User: The target is a bacterial Pleckstrin homology domain-containing protein from Microbacteriaceae.

Target sequence: MAVLLVHTDRLEIRLTRAEKILSLRRTNIDIPLERIRSAVITEDPWVWVRGIRAPGSAVPKTLAIGTWKVHDGKDFLLIKGTRTSVVIDIDGDGSEFMRVILTTTHALELLRALRLPPAIEDPAKEIVTD

Starting binder sequence: ESYTSVTRVVEVEADNGTIYIVFRVDVYVDDDGDKYAPLEAVVYPKPEDYKNYPGYDLDDYPLSENDVDKIIDKAKKVVEEALQ

Here is the predicted structure of the unmutated complex.
């Protein structure tokens, strides 16, 4: 399980040995906090996966580790099952990734450490009537 | 548009001896022509085990940092070949 460390100026995603192999990366991921535009909590990270859109578009519902190519850049996925995850949108100008999706049991703690207001993407809880 | 599955058995000289890794790359090409190549890997201590026994997940097999580097180099080559 990857370790998420919030430093003073950056978020470090520390990958395990297997995660480095499966993602073809030797290095961990560092995201400057000033580059983070938003973060949302989701109970279904698979709906946030993009770049799979055509016949044969299958997203493994069990595991996604690595880089997904999108039109304007790359997303990094670390999704394990259909569990609580954080979707972090990053300023794409000069950043390695535009979106990072991370399965974690500490989603609220992460958002608080990033100094971002919590946002839950659960449509059943946001019913608005006129 | 399409997908292809590529399987490669790769020999790795690990710190504790020669091991074999079975890589599988599923190559998907979407309607925009963008390619995706998710990678799976399973470790086999002996080549004869491949079809007869379950292998080890990467997190379940004792790999050194040097072993990880060698495996990444091999994995990159497999993915590059699958994308040709």
């Amino acid at each position: 399980m990857a370790v998420l460390l919030v430093h003073t100026d950056r978020l470090e995603i520390r990958l395990t040995r297997a995660e480095k192999i499966l993602s073809l990366r030797r290095t961990n991921i560092d995201i400057p906090l000033e580059r983070i535009r938003s973060a949302v909590i989701t109970e279904d990270p698979w709906v946030w996966v993009r770049g799979i859109r055509a016949p044969g578009s299958a997203v493994p519902k069990t595991l996604a580790i690595g880089t997904w190519k999108v039109h304007d850049g790359k997303d990094f996925l670390l999704i394990k099952g259909t569990r609580t995850s954080v979707v972090i949108d990053i300023d794409g100008d000069g950043s390695e990734f535009m979106r990072v999706i991370l399965t974690t049991t500490h989603a609220l703690e992460l958002l608080r450490a990033l100094r971002l207001p919590p946002a839950i993407e659960d449509p059943a809880k946001e019913i608005v009537t006129d | 548009e399409s997908y292809t599955s590529v399987t490669r058995v790769v020999e790795v000289e690990a710190d504790n001896g020669t091991i074999y890794i079975v890589f599988r790359v599923d190559v998907y090409v979407d309607d925009d022509g963008d390619k995706y190549a998710p990678l799976e890997a399973v470790v086999y201590p002996k080549p004869e085990d491949y079809k007869n026994y379950p292998g080890y997940d990467l997190d379940d097999y004792p790999l050194s940092e040097n072993d990880v580097d060698k495996i990444i180099d091999k994995a990159k080559k497999v993915v590059e070949e699958a994308l040709q």

Expert: Every structure and outcome here is a computed prediction, and none is an experimental measurement.

User: What's the binding outcome of Y36Q/E40F/V68W/I71S in the first round?

Expert: A large predicted reduction, so the starting design remains the incumbent. There, the binder's strand residue Y36 lies against target G51, W68 and K69 and makes hydrogen bonds, while E40 grazes target L22. In the binder's second helix, V68 and I71 both cover target I21. The variant has no reliable placement, so its contacts are unknown, but losing an aromatic ring and making position 71 polar plausibly weakens two patches at once.

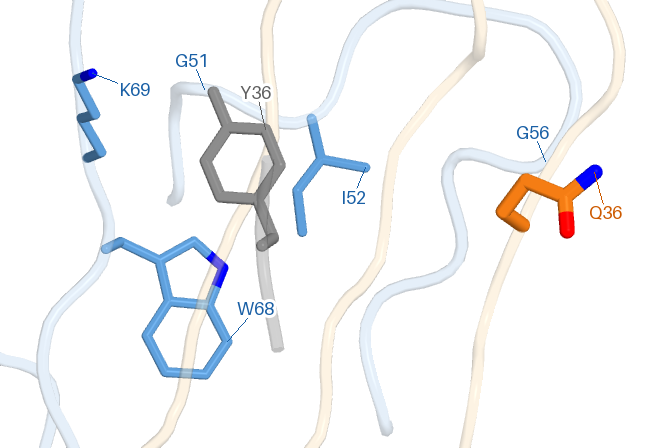
Y36Q is laid onto the earlier pose near target G51, W68 and K69, with the old side chain gray, the new one orange and target residues blue. In every panel, a dashed line is a polar contact in that particular model; only those that persist from model to model count as bonds in the text.

User: Can E40Q/D59L/S64A/I71V be regarded as beneficial for engaging the target?

Expert: No, it is predicted to be detrimental, and the incumbent stays. The binder's loop residue D59 rests on target A18 and I71 on target I21, whereas E40 and S64 offer little contact. Valine may reach I21 less well, though the variant's position is too uncertain to check.

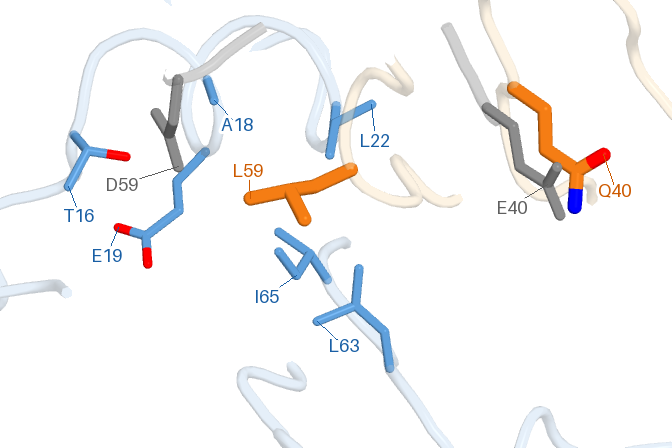
D59L and E40Q are laid onto the earlier pose near target T16, A18 and L22.

User: Is the P38A/K76E variant predicted to be the better binder?

Expert: Yes, predicted better, and it becomes the incumbent. The binder's helix residue K76 puts a positive charge beside target R26. E76 turns that likely repulsion into a salt bridge and still touches target L24. On the strand, A38 brushes target R53 and G56 to A58, where proline has no steady contact. The binder also shifts, with its Y36 leaving target G51 for R53. The charge reversal is an attractive explanation, but neither swap is tested alone.

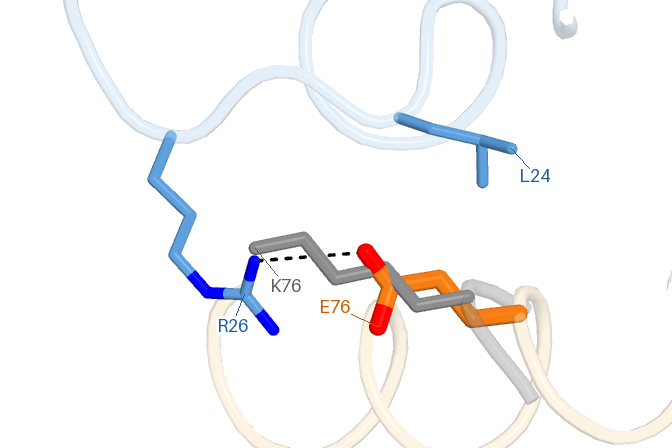
K76E is shown with target L24 and R26.

User: What does Y36E/D59K/L63W/D73Q do to binding?

Expert: It brings a large predicted reduction, and none of it is kept. In the incumbent, binder Y36 leans on target R53, D59 hydrogen-bonds to target T16 and A18, L63's backbone bonds to target R17, and D73 pairs with target R26. No dependable complex emerges for the variant. Removing two acids from a face that meets arginines is a likely cost.

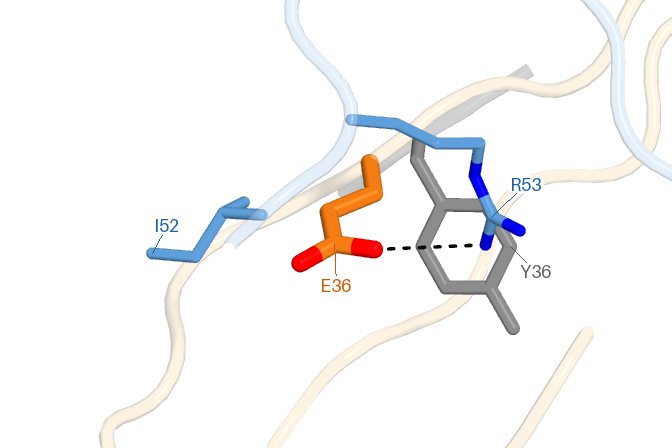
Y36E is shown with target I52 and R53.

User: Can A37W/A38T/I71W/A75I be considered beneficial?

Expert: No, it is predicted to be strongly detrimental, so the incumbent holds. The larger side chains do find partners on the target: W37 meets L24 and G56, T38 meets A58 and V59, W71 stays on I21, and I75 reaches I21 and L24. But the binder moves, losing the hydrogen bonds from its A37 backbone to target R53 and from its D59 to target A18. The added bulk may displace it from a better fit.

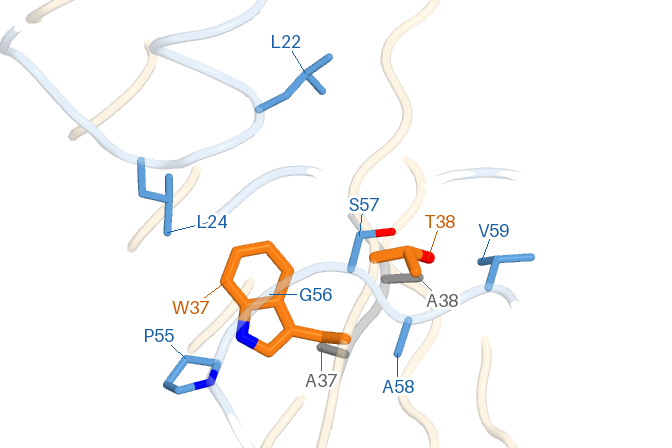
A37W and A38T are shown with target L24, G56, A58 and V59.

User: Is L39Y/V68D predicted to bind better?

Expert: No, predicted far worse, and both swaps are dropped. The binder's L39 sits against target L22 and bonds through its backbone to target S57, while V68 covers target R17 and I21. The variant cannot be placed with any certainty. Tyrosine may crowd the first site, and aspartate would put a charge against the nonpolar I21.

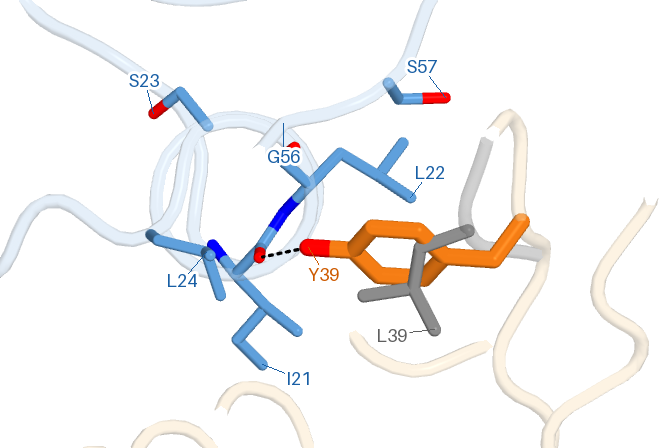
L39Y is shown with target I21, L22, L24 and S57.

User: What's the binding outcome of E40Q/L58P/L63R/S64R?

Expert: A large predicted reduction, leaving the incumbent in place. The binder's loop residue L58 nestles among target A18, I21 and L22, its L63 and S64 lie by target R17, and E40 only skims target L22. With no trustworthy pose for the variant, I can only infer that proline distorts the loop or that the new arginines repel R17.

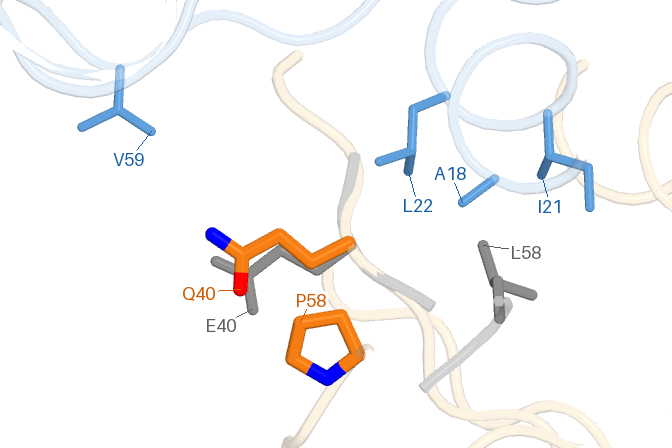
L58P and E40Q are laid onto the earlier pose near target A18, I21, L22 and V59.

User: Does L58M/D59S/D69Y count as beneficial?

Expert: No, it is predicted to be very detrimental and is discarded. Besides altering the binder's nonpolar contact at L58, it removes D59, which bonds to target T16 and A18, and the helix acid D69, which pairs with target R26. The variant's arrangement is unresolved, but tyrosine cannot make that salt bridge, and serine may be too short to replace D59.

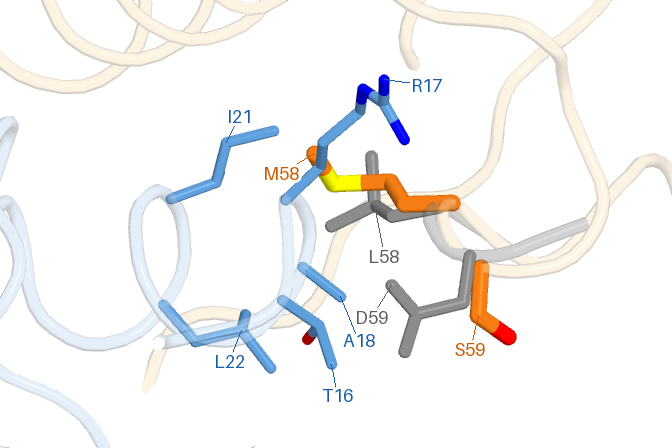
L58M and D59S are laid onto the earlier pose near target T16, A18, I21 and L22.

User: Is L39D/L58V/I72M the better binder in the predictions?

Expert: No, predicted far worse, so the incumbent is unchanged. All three binder positions make nonpolar contacts with the target: L39 with L22, L58 with A18, I21 and L22, and I72 with K20, I21, L24 and R26. The variant finds no convincing position. Aspartate against L22 is a reasonable suspect, though the swaps cannot be separated.

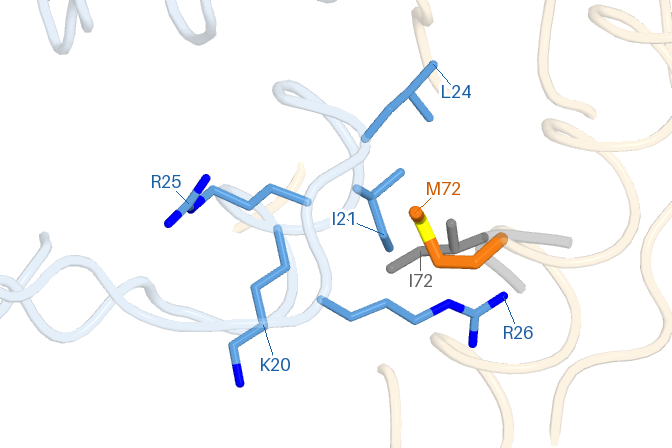
I72M is shown with target K20, I21, L24 and R26.

User: What's the outcome of A37H/E40R/V79L?

Expert: A predicted improvement, and all three swaps enter the incumbent. The binder's helix residue V79 has no steady contact, whereas the longer L79 reaches target L24, plausibly extending the nonpolar patch. H37 gives up alanine's backbone bond to target R53 and lightly touches target P55, G56 and A58. R40 stays peripheral, near target L22 and V59.

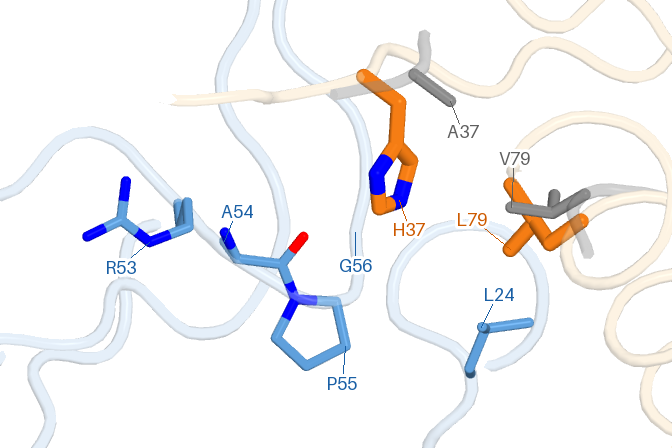
A37H and V79L are shown with target L24, R53, P55 and G56.

User: Can A38L/P62L/L63D/A75V be regarded as beneficial?

Expert: No, it is predicted to be detrimental, and the incumbent stands. Binder L38 and V75 turn faint alanine contacts into packing on target L22 and L24, and the backbone bond to target R17 passes from binder position 63 to 62. The pose shifts, so target K20 gains binder E65 and V68 but loses I72. These contacts don't clearly explain the decline.

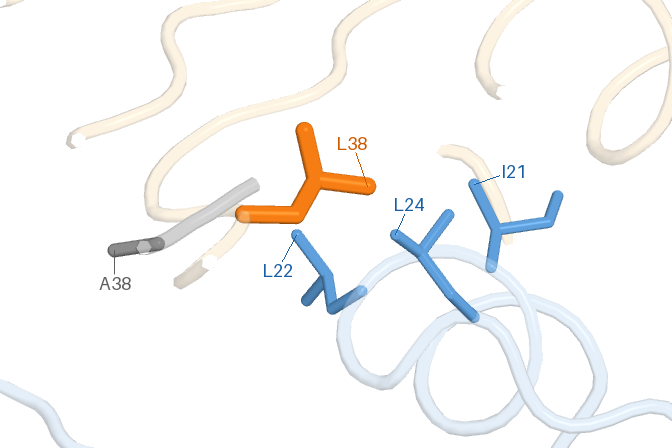
A38L is shown with target I21, L22 and L24, with the old binder laid onto the new pose.

User: Is D34E/A38K/R40I/L63E predicted to be the better binder?

Expert: No, predicted far worse, and nothing carries forward. The binder's strand residues D34, A38 and R40 only graze the target, at R53, A58 and L22/V59 respectively, and L63 bonds to target R17 through its backbone. The variant lacks a credible pose. Lysine may be too long for position 38, but the old contacts say little about the cause.

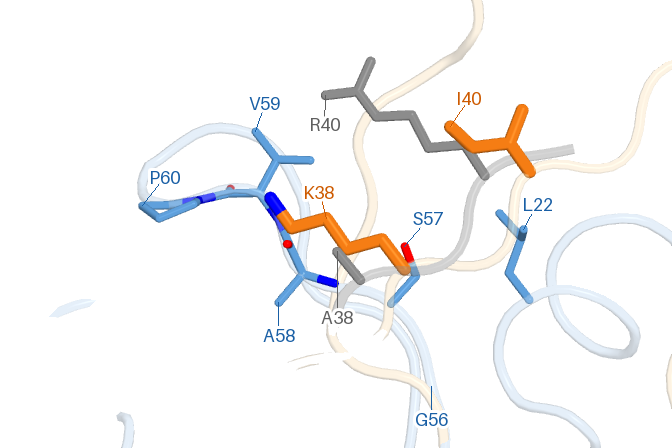
R40I and A38K are laid onto the earlier pose near target L22, S57, A58 and V59.

User: What's the binding outcome of S2N/E11K/V42S/P45L?

Expert: A predicted improvement, making this the incumbent. None of these binder positions touches the target steadily, before or after. Elsewhere, binder H37 gains a backbone-to-backbone hydrogen bond with target A58. The swaps may subtly adjust how the binder presents its strand, but direct contacts don't account for the gain.

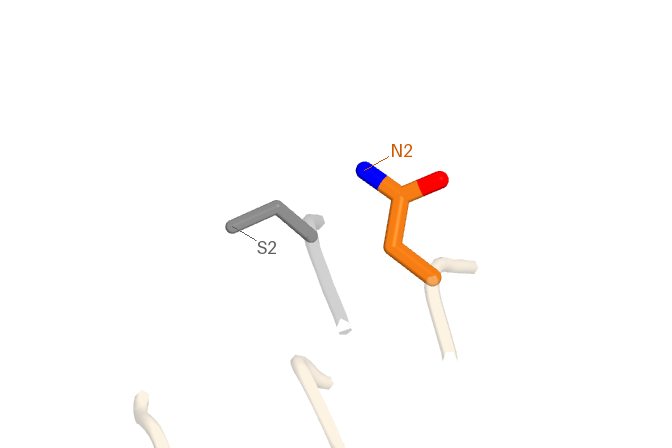
S2N is shown, with no target residue close enough to be drawn.

User: Is H37Y/A38V beneficial for engagement?

Expert: No, it is predicted to be detrimental, so H37 and A38 stay. Binder Y37 keeps histidine's hydrogen bond to the target's G56 backbone but lacks the backbone bond with target A58. V38, like alanine, makes only glancing contact, now with target A58 and L63. Poorer pairing between the strands is a plausible cause.

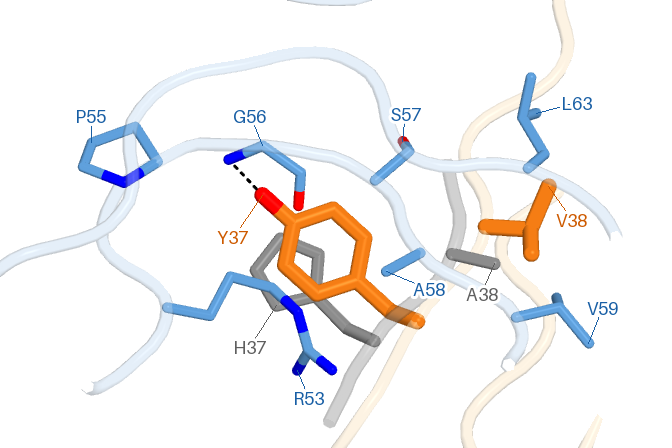
H37Y and A38V are shown with target G56, S57, A58 and L63.

User: Is the D26N/A41P/L58V/K77E variant predicted to bind better?

Expert: Yes, predicted better, and it takes over as incumbent. Binder V58 keeps leucine's contacts with target A18 and I21 while trading L22 for R17. Position 41 moves from brushing target L22 to brushing I21, and positions 26 and 77 have no steady contact in either design. L58V also appears in the unsuccessful L39D/L58V/I72M, so valine is evidently tolerable in this setting, though it cannot claim the gain alone.

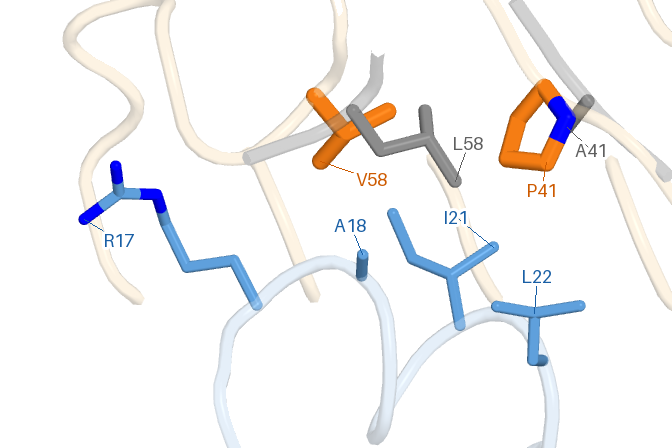
L58V and A41P are shown with target R17, A18, I21 and L22.

User: How does F23W/I71L/I72F/E76Y affect binding?

Expert: It gives a large predicted reduction, and the incumbent remains. Binder F23 grazes target I21 and I71 rests on it, I72 fits among target K20, I21, L24 and R26, and E76 touches L24 and pairs with R26. No reliable complex is predicted for the variant. The larger rings may overfill this patch, and tyrosine forfeits the salt bridge.

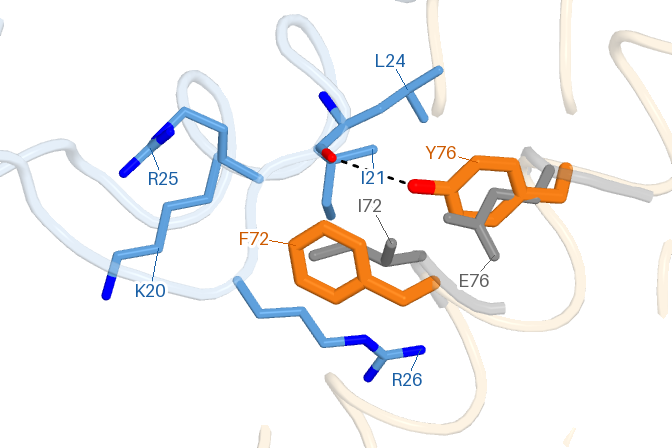
I72F and E76Y are shown with target K20, I21, L24 and R26.

User: Can H37Q/V68I/D69E be regarded as beneficial?

Expert: No, it is predicted to be strongly detrimental and is not kept, conservative as two of the swaps look. Binder Q37 retains the backbone bond with target A58 but loses histidine's bond to G56 and its contact with S57. E69 only skims target R26, where D69 forms a salt bridge. I68 adds contact with target I21, and binder L63 gains a backbone bond to target R17, but these apparently fail to compensate.

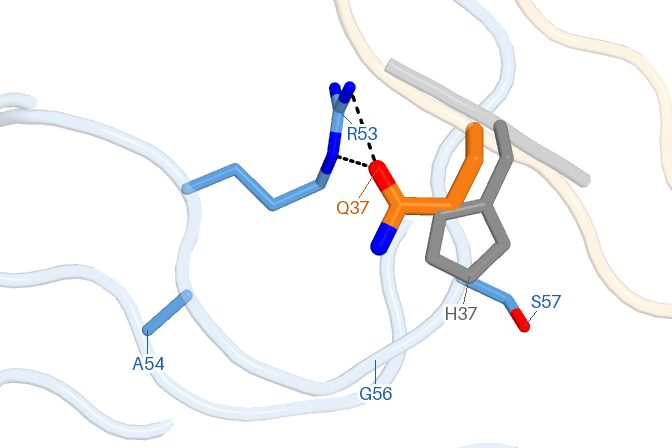
H37Q is shown with target R53, G56 and S57.

User: Which design comes out best, and what does this target want?

Expert: The best is the incumbent carrying P38A/K76E, A37H/E40R/V79L, S2N/E11K/V42S/P45L and D26N/A41P/L58V/K77E. It is predicted to bind far better than the start, with a confidently modelled interface.

Final sequence: ENYTSVTRVVKVEADNGTIYIVFRVNVYVDDDGDKYHALRPSVYLKPEDYKNYPGYDVDDYPLSENDVDKIIDKAEEVLEEALQ

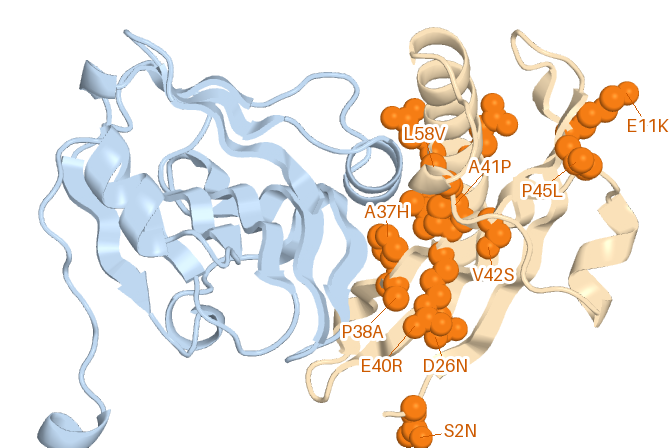
The whole final complex is shown, with the target pale blue, the binder pale orange and side chains that differ from the start as orange spheres.

The predictions favor acids around target R26, supplied by binder D69, D73 and E76. They also favor medium-sized aliphatic side chains over target I21, L22 and L24, supplied by binder L39, V58, I71, I72 and L79, with V68 against target R17.

Hydrogen bonds hold two further regions. In the binder's loop, D59 engages target T16, R17 and A18, and Y61's backbone bonds to R17. Along its strand, H37 and the L39 backbone pair with target G56 to A58, beside a small alanine at binder position 38.

The predictions argue against bulky aromatics in the helix contact patch, charges facing the target's nonpolar residues, larger side chains at binder position 38, and replacing H37, D59 or the acids around target R26. Because every round combines swaps, these preferences are inferred from patterns across the variants.